# Designing a nanobody against an IPT/TIG domain-containing protein from a Gemmatimonadota bacterium

Target sequence: MPGSYALKSFCSGTKPDRAGTSGNNITITGTNAIGNFSASVTSQGITTNYSGTYSTTPPDGITVHLTSPLPTDLVGTYRLRNDSLAVSGTVAGQRLSLVGTRVP

Starting nanobody, numbered sequentially along the chain: DVQLVESGGGLVQPGGSLRLSCAASGRLFRFTTMGWFRQAPGKAREFVVAINLKGETKDAVSLEGRFTISRDNAKNTVYLQINSLRPEDTAVYYCASFSFITTVIPEREENYDYWGQGTLVTVSS

Computed backbone of the complex, before any changes:
Amino acid sequence: MPGSYALKSFCSGTKPDRAGTSGNNITITGTNAIGNFSASVTSQGITTNYSGTYSTTPPDGITVHLTSPLPTDLVGTYRLRNDSLAVSGTVAGQRLSLVGTRVP
Amino acid sequence: DVQLVESGGGLVQPGGSLRLSCAASGRLFRFTTMGWFRQAPGKAREFVVAINLKGETKDAVSLEGRFTISRDNAKNTVYLQINSLRPEDTAVYYCASFSFITTVIPEREENYDYWGQGTLVTVSS
């Protein structure tokens, strides 16, 4: 799971995909089981830096602990293949999903 | 998946005060930036004040602090307190929502994703 990813898709509930803007990235450190992440996401000229931790449970469970800009948890599932990381789950009952592709 | 409904507009006298409300739908309300805009007849819609997920606020400097925003996350409601009303405050007031999880407070209407229908405030001259 560790690596640098370009964010290719981000969806929240029924809203349109917000990741269509270029330049968005995610950096993950640690192992497939536990680690840290940081991300820089720009939407409509507004750039936000996110950071936190994650942990996984077999076979495909993930918990993401966002710490900045505000503490909150996403509980869901992940899929990791070759160049692609997909995460989907819920925050306070609202569905969220993202797709990132590995950057060389 | 956010609906916004403003209320509390009406006719008021100069120097008076008015409190507008905006009821919001959606489970992620506490993570949103909520803002108030206004549009006077024949003019562009302009930024008034906004509040982020941490309760930090930003207001338009030209309004001299007469406009105060607050939020009640338990009621999914944001409020606009307007004090020392002047005839130039006559406008349709719009509630708006920026659903990106951020502390940055945008002032441009293009940043806001969801909008209410507006409520008319008329200040008599």
């Amino acid at each position: 799971m560790p690596g640098s990813y370009a964010l290719k898709s981000f969806c929240s509930g029924t809203k349109p995909d917000r990741a269509g803007t270029s330049g968005n990235n995610i950096t993950i450190t640690g192992t497939n089981a536990i680690g840290n992440f940081s991300a820089s996401v720009t939407s409509q000229g507004i750039t936000t830096n996110y950071s936190g931790t994650y942990s996984t449970t077999p076979p495909d469970g993930i918990t993401v602990h966002l710490t900045s800009p505000l503490p909150t948890d996403l509980v869901g599932t992940y899929r990791l293949r070759n160049d692609s990381l997909a995460v989907s789950g819920t925050v306070a009952g609202q569905r969220l999903s993202l797709v990132g592709t590995r950057v060389p | 998946d956010v609906q916004l409904v403003e209320s509390g507009g009406g006719l008021v006298q100069p120097g008076g005060s008015l409190r507008l409300s905006c009821a919001a739908s959606g489970r992620l309300f506490r993570f949103t930036t909520m803002g108030w805009f206004r549009q006077a007849p024949g003019k562009a819609r302009e930024f008034v004040v906004a509040i982020n997920l941490k309760g930090e606020t930003k207001d338009a400097v030209s309004l001299e602090g007469r406009f105060t925003i607050s939020r009640d996350n338990a009621k999914n409601t944001v409020y606009l307190q307007i004090n020392s009303l002047r005839p130039e405050d006559t406008a349709v007031y719009y509630c708006a929502s920026f659903s990106f999880i951020t502390t940055v407070i945008p002032e441009r209407e293009e940043n806001y994703d969801y909008w209410g229908q507006g409520t008319l405030v008329t200040v008599s001259s």

All structures and binding outcomes here come from computed models of the interface, not from measurements.

## Round 1: Y114N

What happens when the binder's Y114, in CDR3, becomes asparagine?

Result: The swap is predicted to be tolerated. The tyrosine rests against the target's K15, whereas the smaller asparagine finds no lasting partner, so that contact appears dispensable. The starting nanobody remains the best design so far.

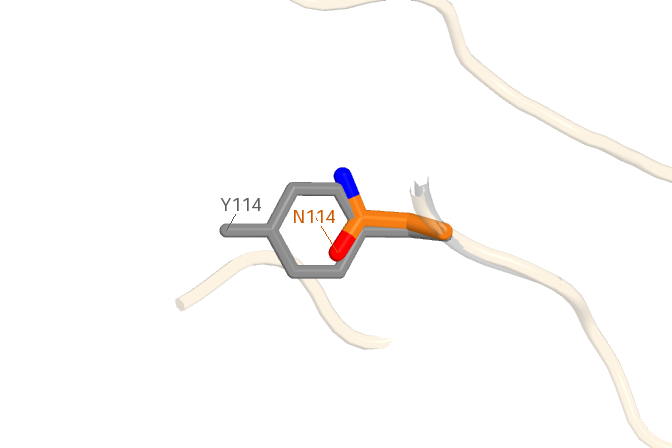
Y114N with the old binder laid onto the new pose, old side chain gray and new orange; target residues, blue in these close-ups, are too distant to be drawn. In every panel, a dashed line is a polar contact in that particular model; the text follows the consensus of the predictions, so the two can differ.

## Round 2: L28M and K54L

How does the binder fare with L28M in CDR1 and K54L in CDR2?

Result: Predicted affinity is about the same. Methionine, hydrophobic like leucine, covers the same target residues, V91 and Q94. Position 54 stays peripheral, grazing the target's P69 and now L70, while the binder's Y114 gains a hydrogen bond to K15. Neither swap is kept.

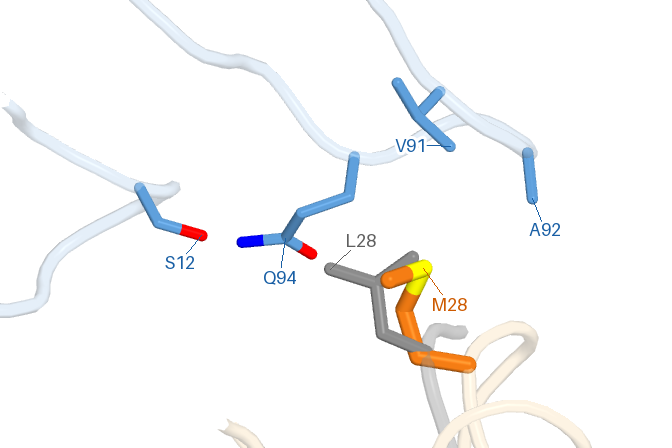
L28M beside the target's S12, V91, A92 and Q94.

## Round 3: F31V

What does replacing the CDR1 ring at F31 with valine do?

Result: Predicted binding is essentially unchanged. Phenylalanine lies against the target's L70 and T72, while valine meets A92 instead, and the binder's F100 loses touch with the target's Y50. The new nonpolar contact may offset the losses. F31 stays.

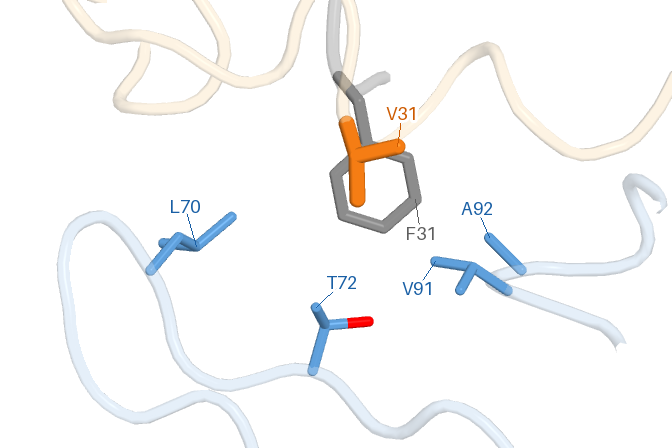
F31V with the target's L70, T72, V91 and A92.

## Round 4: F100S

What follows from putting serine in place of F100 in CDR3?

Result: The swap is predicted to weaken binding and is dropped. Phenylalanine nestles against the target's V41, S43 and Y50; with serine, the model cannot place the binder reliably. A small polar side chain probably leaves too much of this surface uncovered.

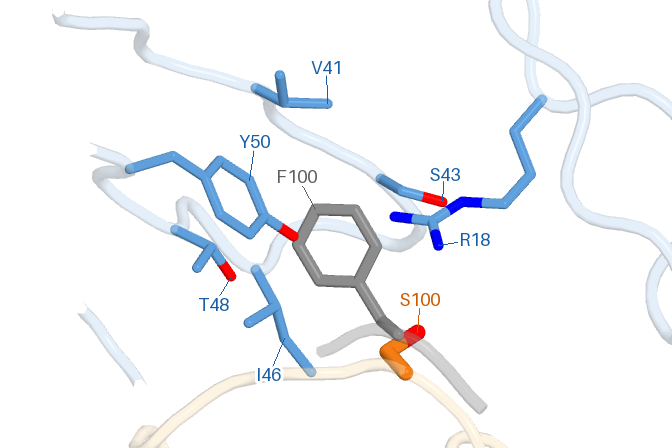
F100S among the target's R18, V41, S43, I46, T48 and Y50.

## Round 5: N111G and Y114R

What is the effect of pairing N111G with Y114R, both in CDR3?

Result: Predicted affinity is far lower, and both swaps are discarded. N111 had hydrogen-bonded to the backbone of the target's Q44, and Y114 had leaned on K15; now no dependable pose emerges. Glycine has no side chain to offer that bond, and arginine may repel K15, but the two effects cannot be separated.

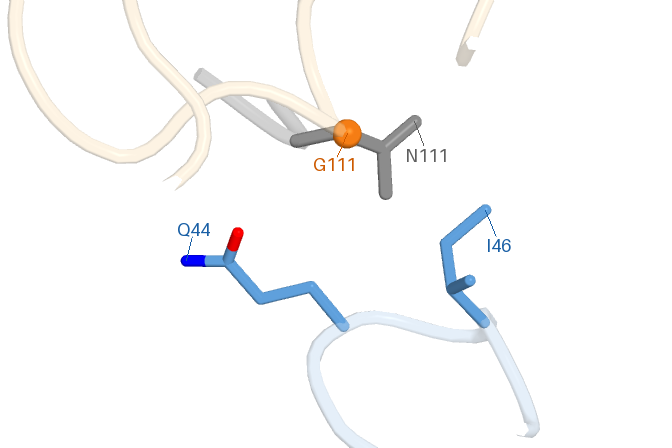
N111G near the target's Q44 and I46.

## Round 6: N111Y

How does tyrosine do at binder position 111?

Result: This design is less likely to bind, by the model, and its placement is uncertain. Tyrosine may be too long to reproduce asparagine's hydrogen bond to the target's Q44 backbone. The starting nanobody is still the best design so far.

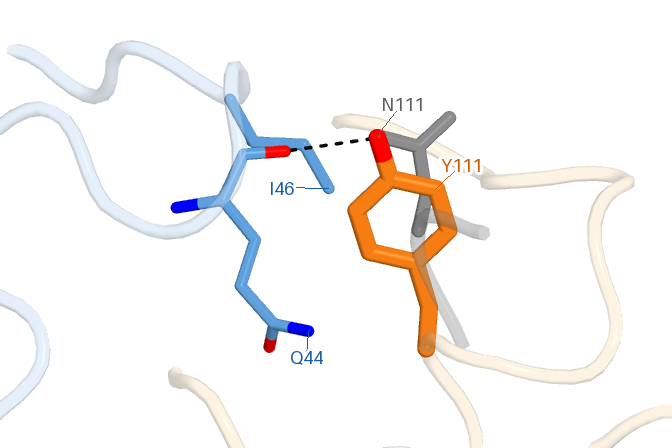
N111Y near the target's Q44 and I46.

## Round 7: F98L and N111H

What comes of combining F98L and N111H in CDR3?

Result: The pair is predicted to strengthen binding, and both swaps are carried forward. Histidine preserves the hydrogen bond to the target's Q44 backbone and also lays its ring against Q44 and I46. L98 only brushes I46, which F98 had contacted fully.

Elsewhere, the binder's L28 gains a backbone-to-backbone hydrogen bond with the target's A92, F31 reaches A92, and S99 gains a backbone hydrogen bond to S12. The binder's F100 leaves V41 and Y50. Histidine's compact, hydrogen-bonding ring plausibly suits the site, though neither swap can be credited alone.

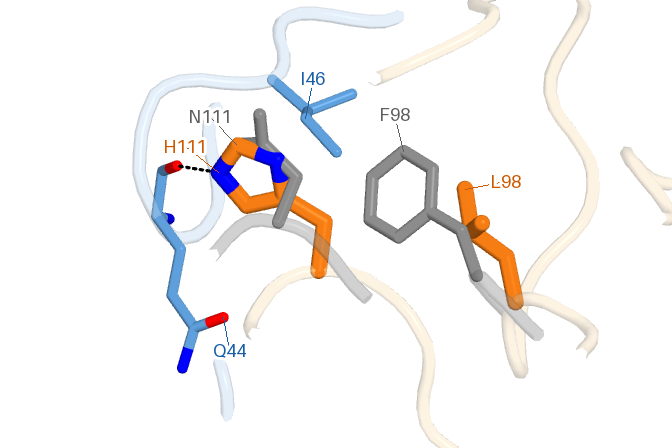
N111H and F98L with the target's Q44 and I46.

## Round 8: R30M and E110Q

What happens when R30M in CDR1 and E110Q in CDR3 each remove a charge?

Result: Together they are predicted to impair binding and are set aside. Before and after, position 30 just skims the target's L70 and position 110 skims Q44. The binder's I101 loses contact with the target's Y50, which may matter, but the swapped residues' own contacts do not explain the decline.

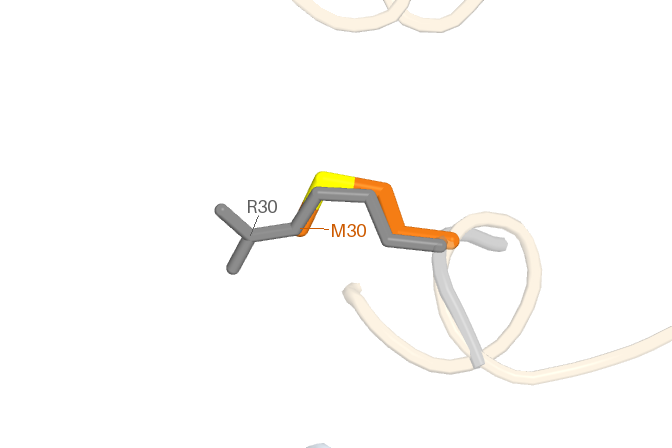
R30M, with no target residue near enough to be drawn.

## Round 9: D113G

How does the binder respond to glycine at D113 in CDR3?

Result: The swap is predicted to be severely damaging. Aspartate forms a salt bridge with the target's R18, sits against K15 and shares a backbone hydrogen bond with it. With glycine, the model finds no trustworthy arrangement. Losing the negative charge beside these basic residues is a likely cause, perhaps along with a looser loop. D113 stays.

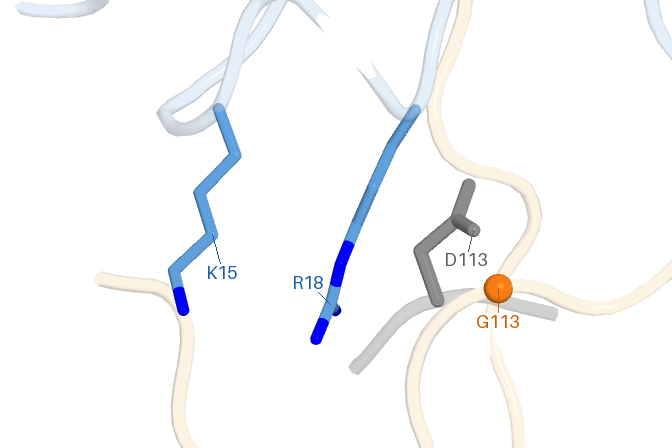
D113G with the target's K15 and R18.

## Round 10: L28V

What does shortening the binder's L28 to valine do?

Result: Predicted affinity is lower, so leucine is retained. Valine still meets the target's Q94, but the backbone hydrogen bond with A92 disappears, as does the contact between the binder's I101 and A92. The shorter, branched side chain may fill this site less well.

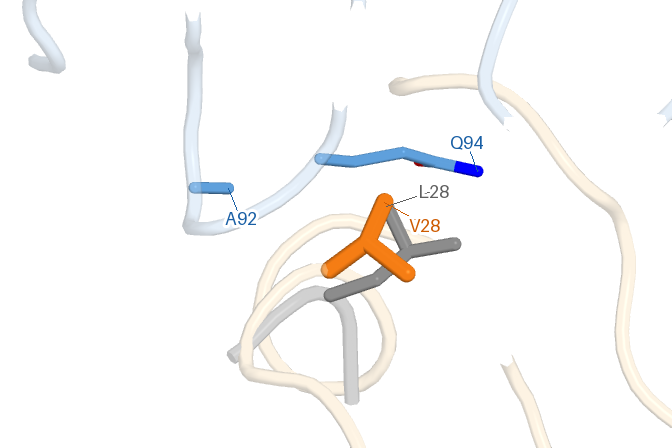
L28V beside the target's A92 and Q94.

## Round 11: L28F

And what does phenylalanine do at the same position?

Result: L28F is predicted to improve binding and joins the best design so far. The ring rests on the target's Q94. The backbone bond with A92 is lost here too, along with the contacts that the binder's R27 and I101 make with A92, so losing that bond alone is unlikely to explain valine's outcome. A broad nonpolar face may simply cover Q94 better.

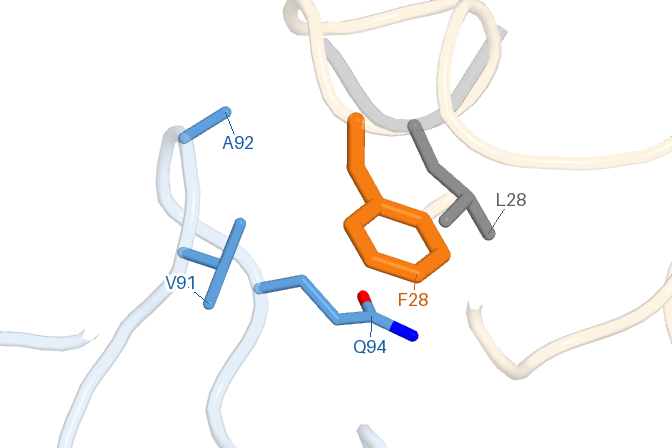
L28F beside the target's V91, A92 and Q94.

## Round 12: R27L and T103W

How do R27L in CDR1 and T103W in CDR3 fare together?

Result: The binder is far less likely to bind, by the model, and neither swap is kept. Leucine, like arginine, only grazes the target's A92. Tryptophan presses against P69, which threonine hardly reached. The contacts do not account for the drop or show which swap causes it.

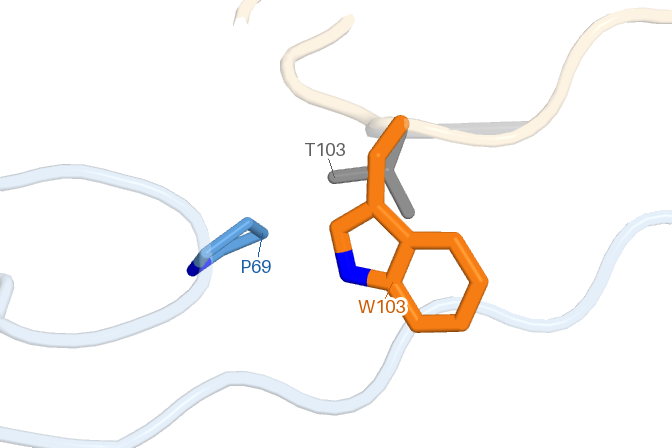
T103W next to the target's P69.

## Round 13: R27T and L53R

What is the outcome of R27T in CDR1 with L53R in CDR2?

Result: These swaps are predicted to weaken binding greatly and are dropped. Position 27 remains at the fringe of the target's A92. L53 had covered the target's P69 and L70, whereas arginine keeps only L70.

The binder's K54, I101 and T103 move onto L70, while F31 leaves it and I101 loses Y50 and P69. A charge on this hydrophobic loop may disturb the fit, although R27T could also be responsible.

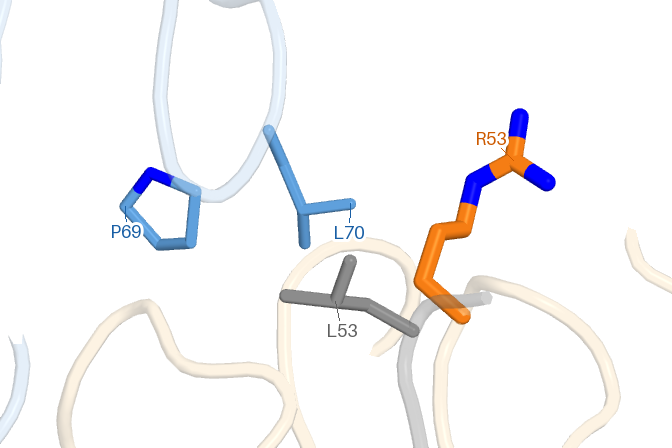
L53R with the target's P69 and L70.

## Round 14: Y114N

What does Y114N do now that the binder carries F98L, N111H and L28F?

Result: The swap is again predicted to be tolerated. Tyrosine lies against the target's K15 and hydrogen-bonds to Q94; asparagine hydrogen-bonds to K15 instead. The binder's framework residue D1 gains a salt bridge with K15, plus contact with T14 and a hydrogen bond to its backbone, while I101 loses Y50. These changes seem to balance, and Y114 stays.

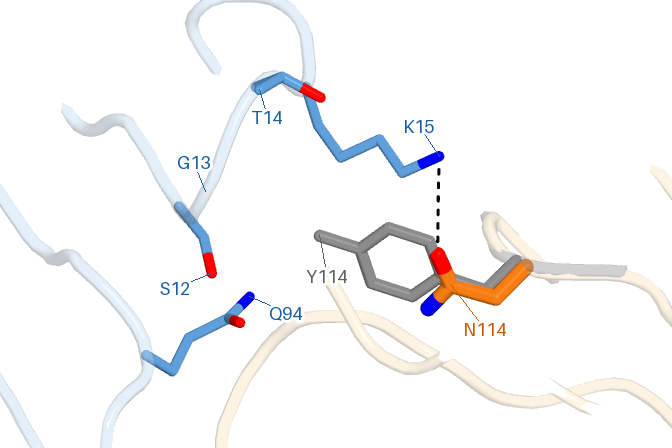
Y114N with the target's S12, G13, T14, K15 and Q94.

## Round 15: T103D

What happens when the binder's T103 becomes aspartate?

Result: This swap is predicted to be advantageous and is carried forward. Aspartate settles against the target's P69, which threonine only brushed. The binder's I101 gains contact with V91, while Y114 gives up its hydrogen bond to Q94. No salt bridge appears, and tryptophan also reached P69, so the benefit may come from a subtle reseating of CDR3.

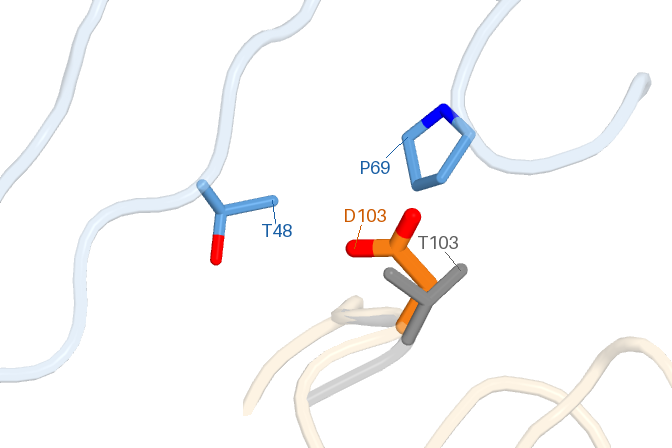
T103D with the target's T48 and P69.

## Round 16: F28H and Y114W

How does exchanging two binder rings, through F28H and Y114W, turn out?

Result: Predicted affinity is lower, and both swaps are left behind. The new rings keep the old partners, the target's Q94 and K15 respectively. The binder's D113 gains a salt bridge with K15 and a hydrogen bond to Q44, but S99 loses its backbone bond to S12, and F100 leaves F10 and R18. Either histidine's polarity or tryptophan's bulk could be shifting CDR3.

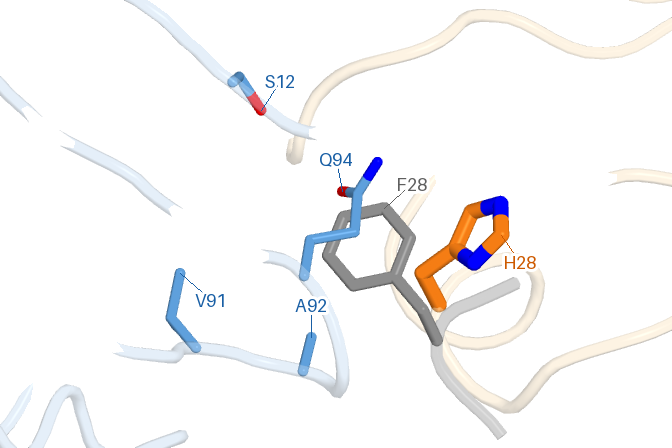
F28H beside the target's S12, V91, A92 and Q94.

## Round 17: T102Q and D113W

What do T102Q and D113W do together in CDR3?

Result: The pair is predicted to impair binding severely and is discarded. Glutamine keeps threonine's hydrogen bond to the target's T48 but not its close fit. Tryptophan touches K15, yet lacks the backbone bond to it and the salt bridge with R18.

The binder's F100 trades R18 and I46 for S12, and S99 loses a backbone bond to Q94. The outcome fits the importance of aspartate suggested by D113G, though T102Q may contribute.

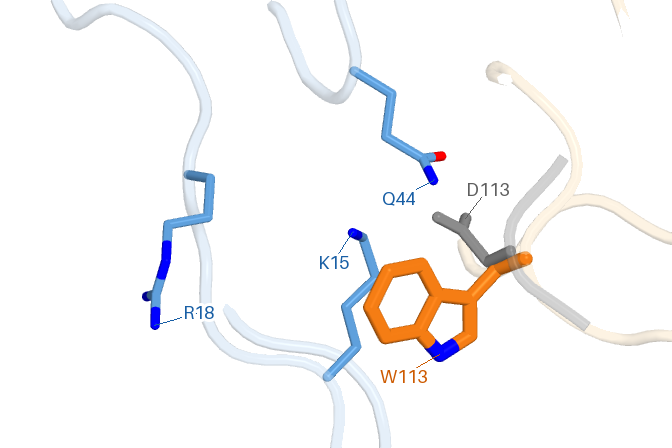
D113W with the target's K15, R18 and Q44.

## Round 18: R27V

What is the effect of valine at the binder's R27?

Result: R27V is predicted to weaken binding, so arginine stays. Valine sits more fully against the target's A92, but the binder's D1 loses its hydrogen bond to T14, and F100 parts from R18. All the designs replacing R27 fare worse, so arginine may help indirectly, perhaps by shaping CDR1.

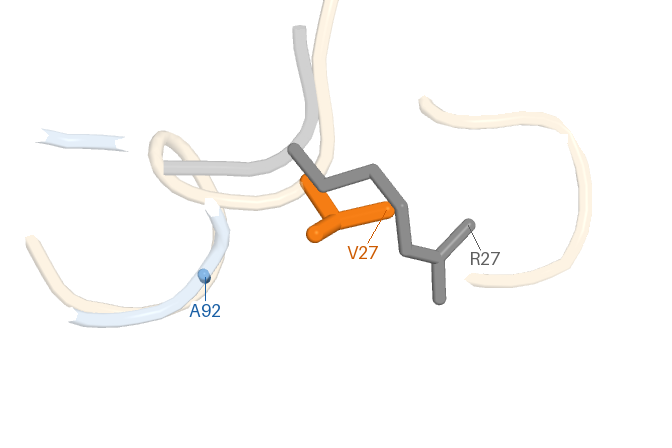
R27V next to the target's A92.

## The overall best design

The best design carries L28F, F98L, T103D and N111H. Its predicted affinity is far higher than that of the starting nanobody, and its interface is modelled with confidence.

Final sequence: DVQLVESGGGLVQPGGSLRLSCAASGRFFRFTTMGWFRQAPGKAREFVVAINLKGETKDAVSLEGRFTISRDNAKNTVYLQINSLRPEDTAVYYCASLSFITDVIPEREEHYDYWGQGTLVTVSS

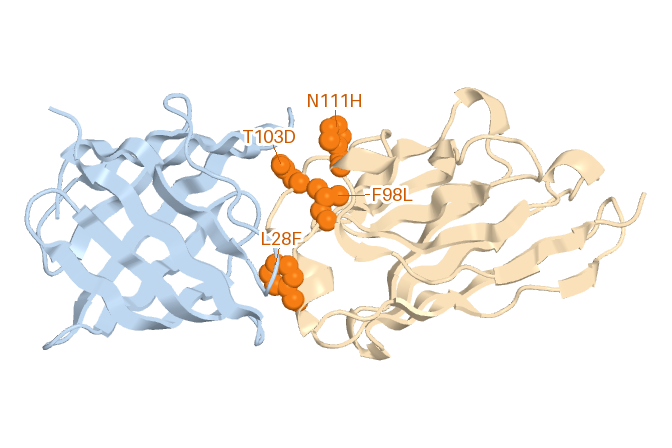
The whole final complex, with the target pale blue, the binder pale orange and the side chains that differ from the start as orange spheres.

## What this target wants from a binder

The predictions favor an interface carried mainly by CDR3. The clearest needs are aspartate at binder position 113, by the target's K15 and R18, and a large hydrophobic residue at 100, where phenylalanine finally meets F10, R18 and I46. At 111 they favor a compact hydrogen-bond donor for the target's Q44 backbone, with histidine adopted alongside leucine at 98. Aspartate is preferred to threonine at 103.

The binder's I101 and T102 engage the target's Y50 and T48, while V104 and P106 cover I46, though none was varied alone. In CDR1, the predictions favor phenylalanine at 28 against the target's Q94 and arginine left at 27. The binder's F31 and L53 cover the target's L70 region, although 31 tolerates valine. Position 114 tolerates asparagine.

The models argue against removing the charge at 113, serine at 100, tyrosine at 111, and valine at 27 or 28. Glycine at 111, tryptophan at 103 and arginine at 53 are suspect, but appear only in paired swaps. Extra contact at one position is no guarantee of higher predicted affinity, especially when CDR3 loses contacts elsewhere.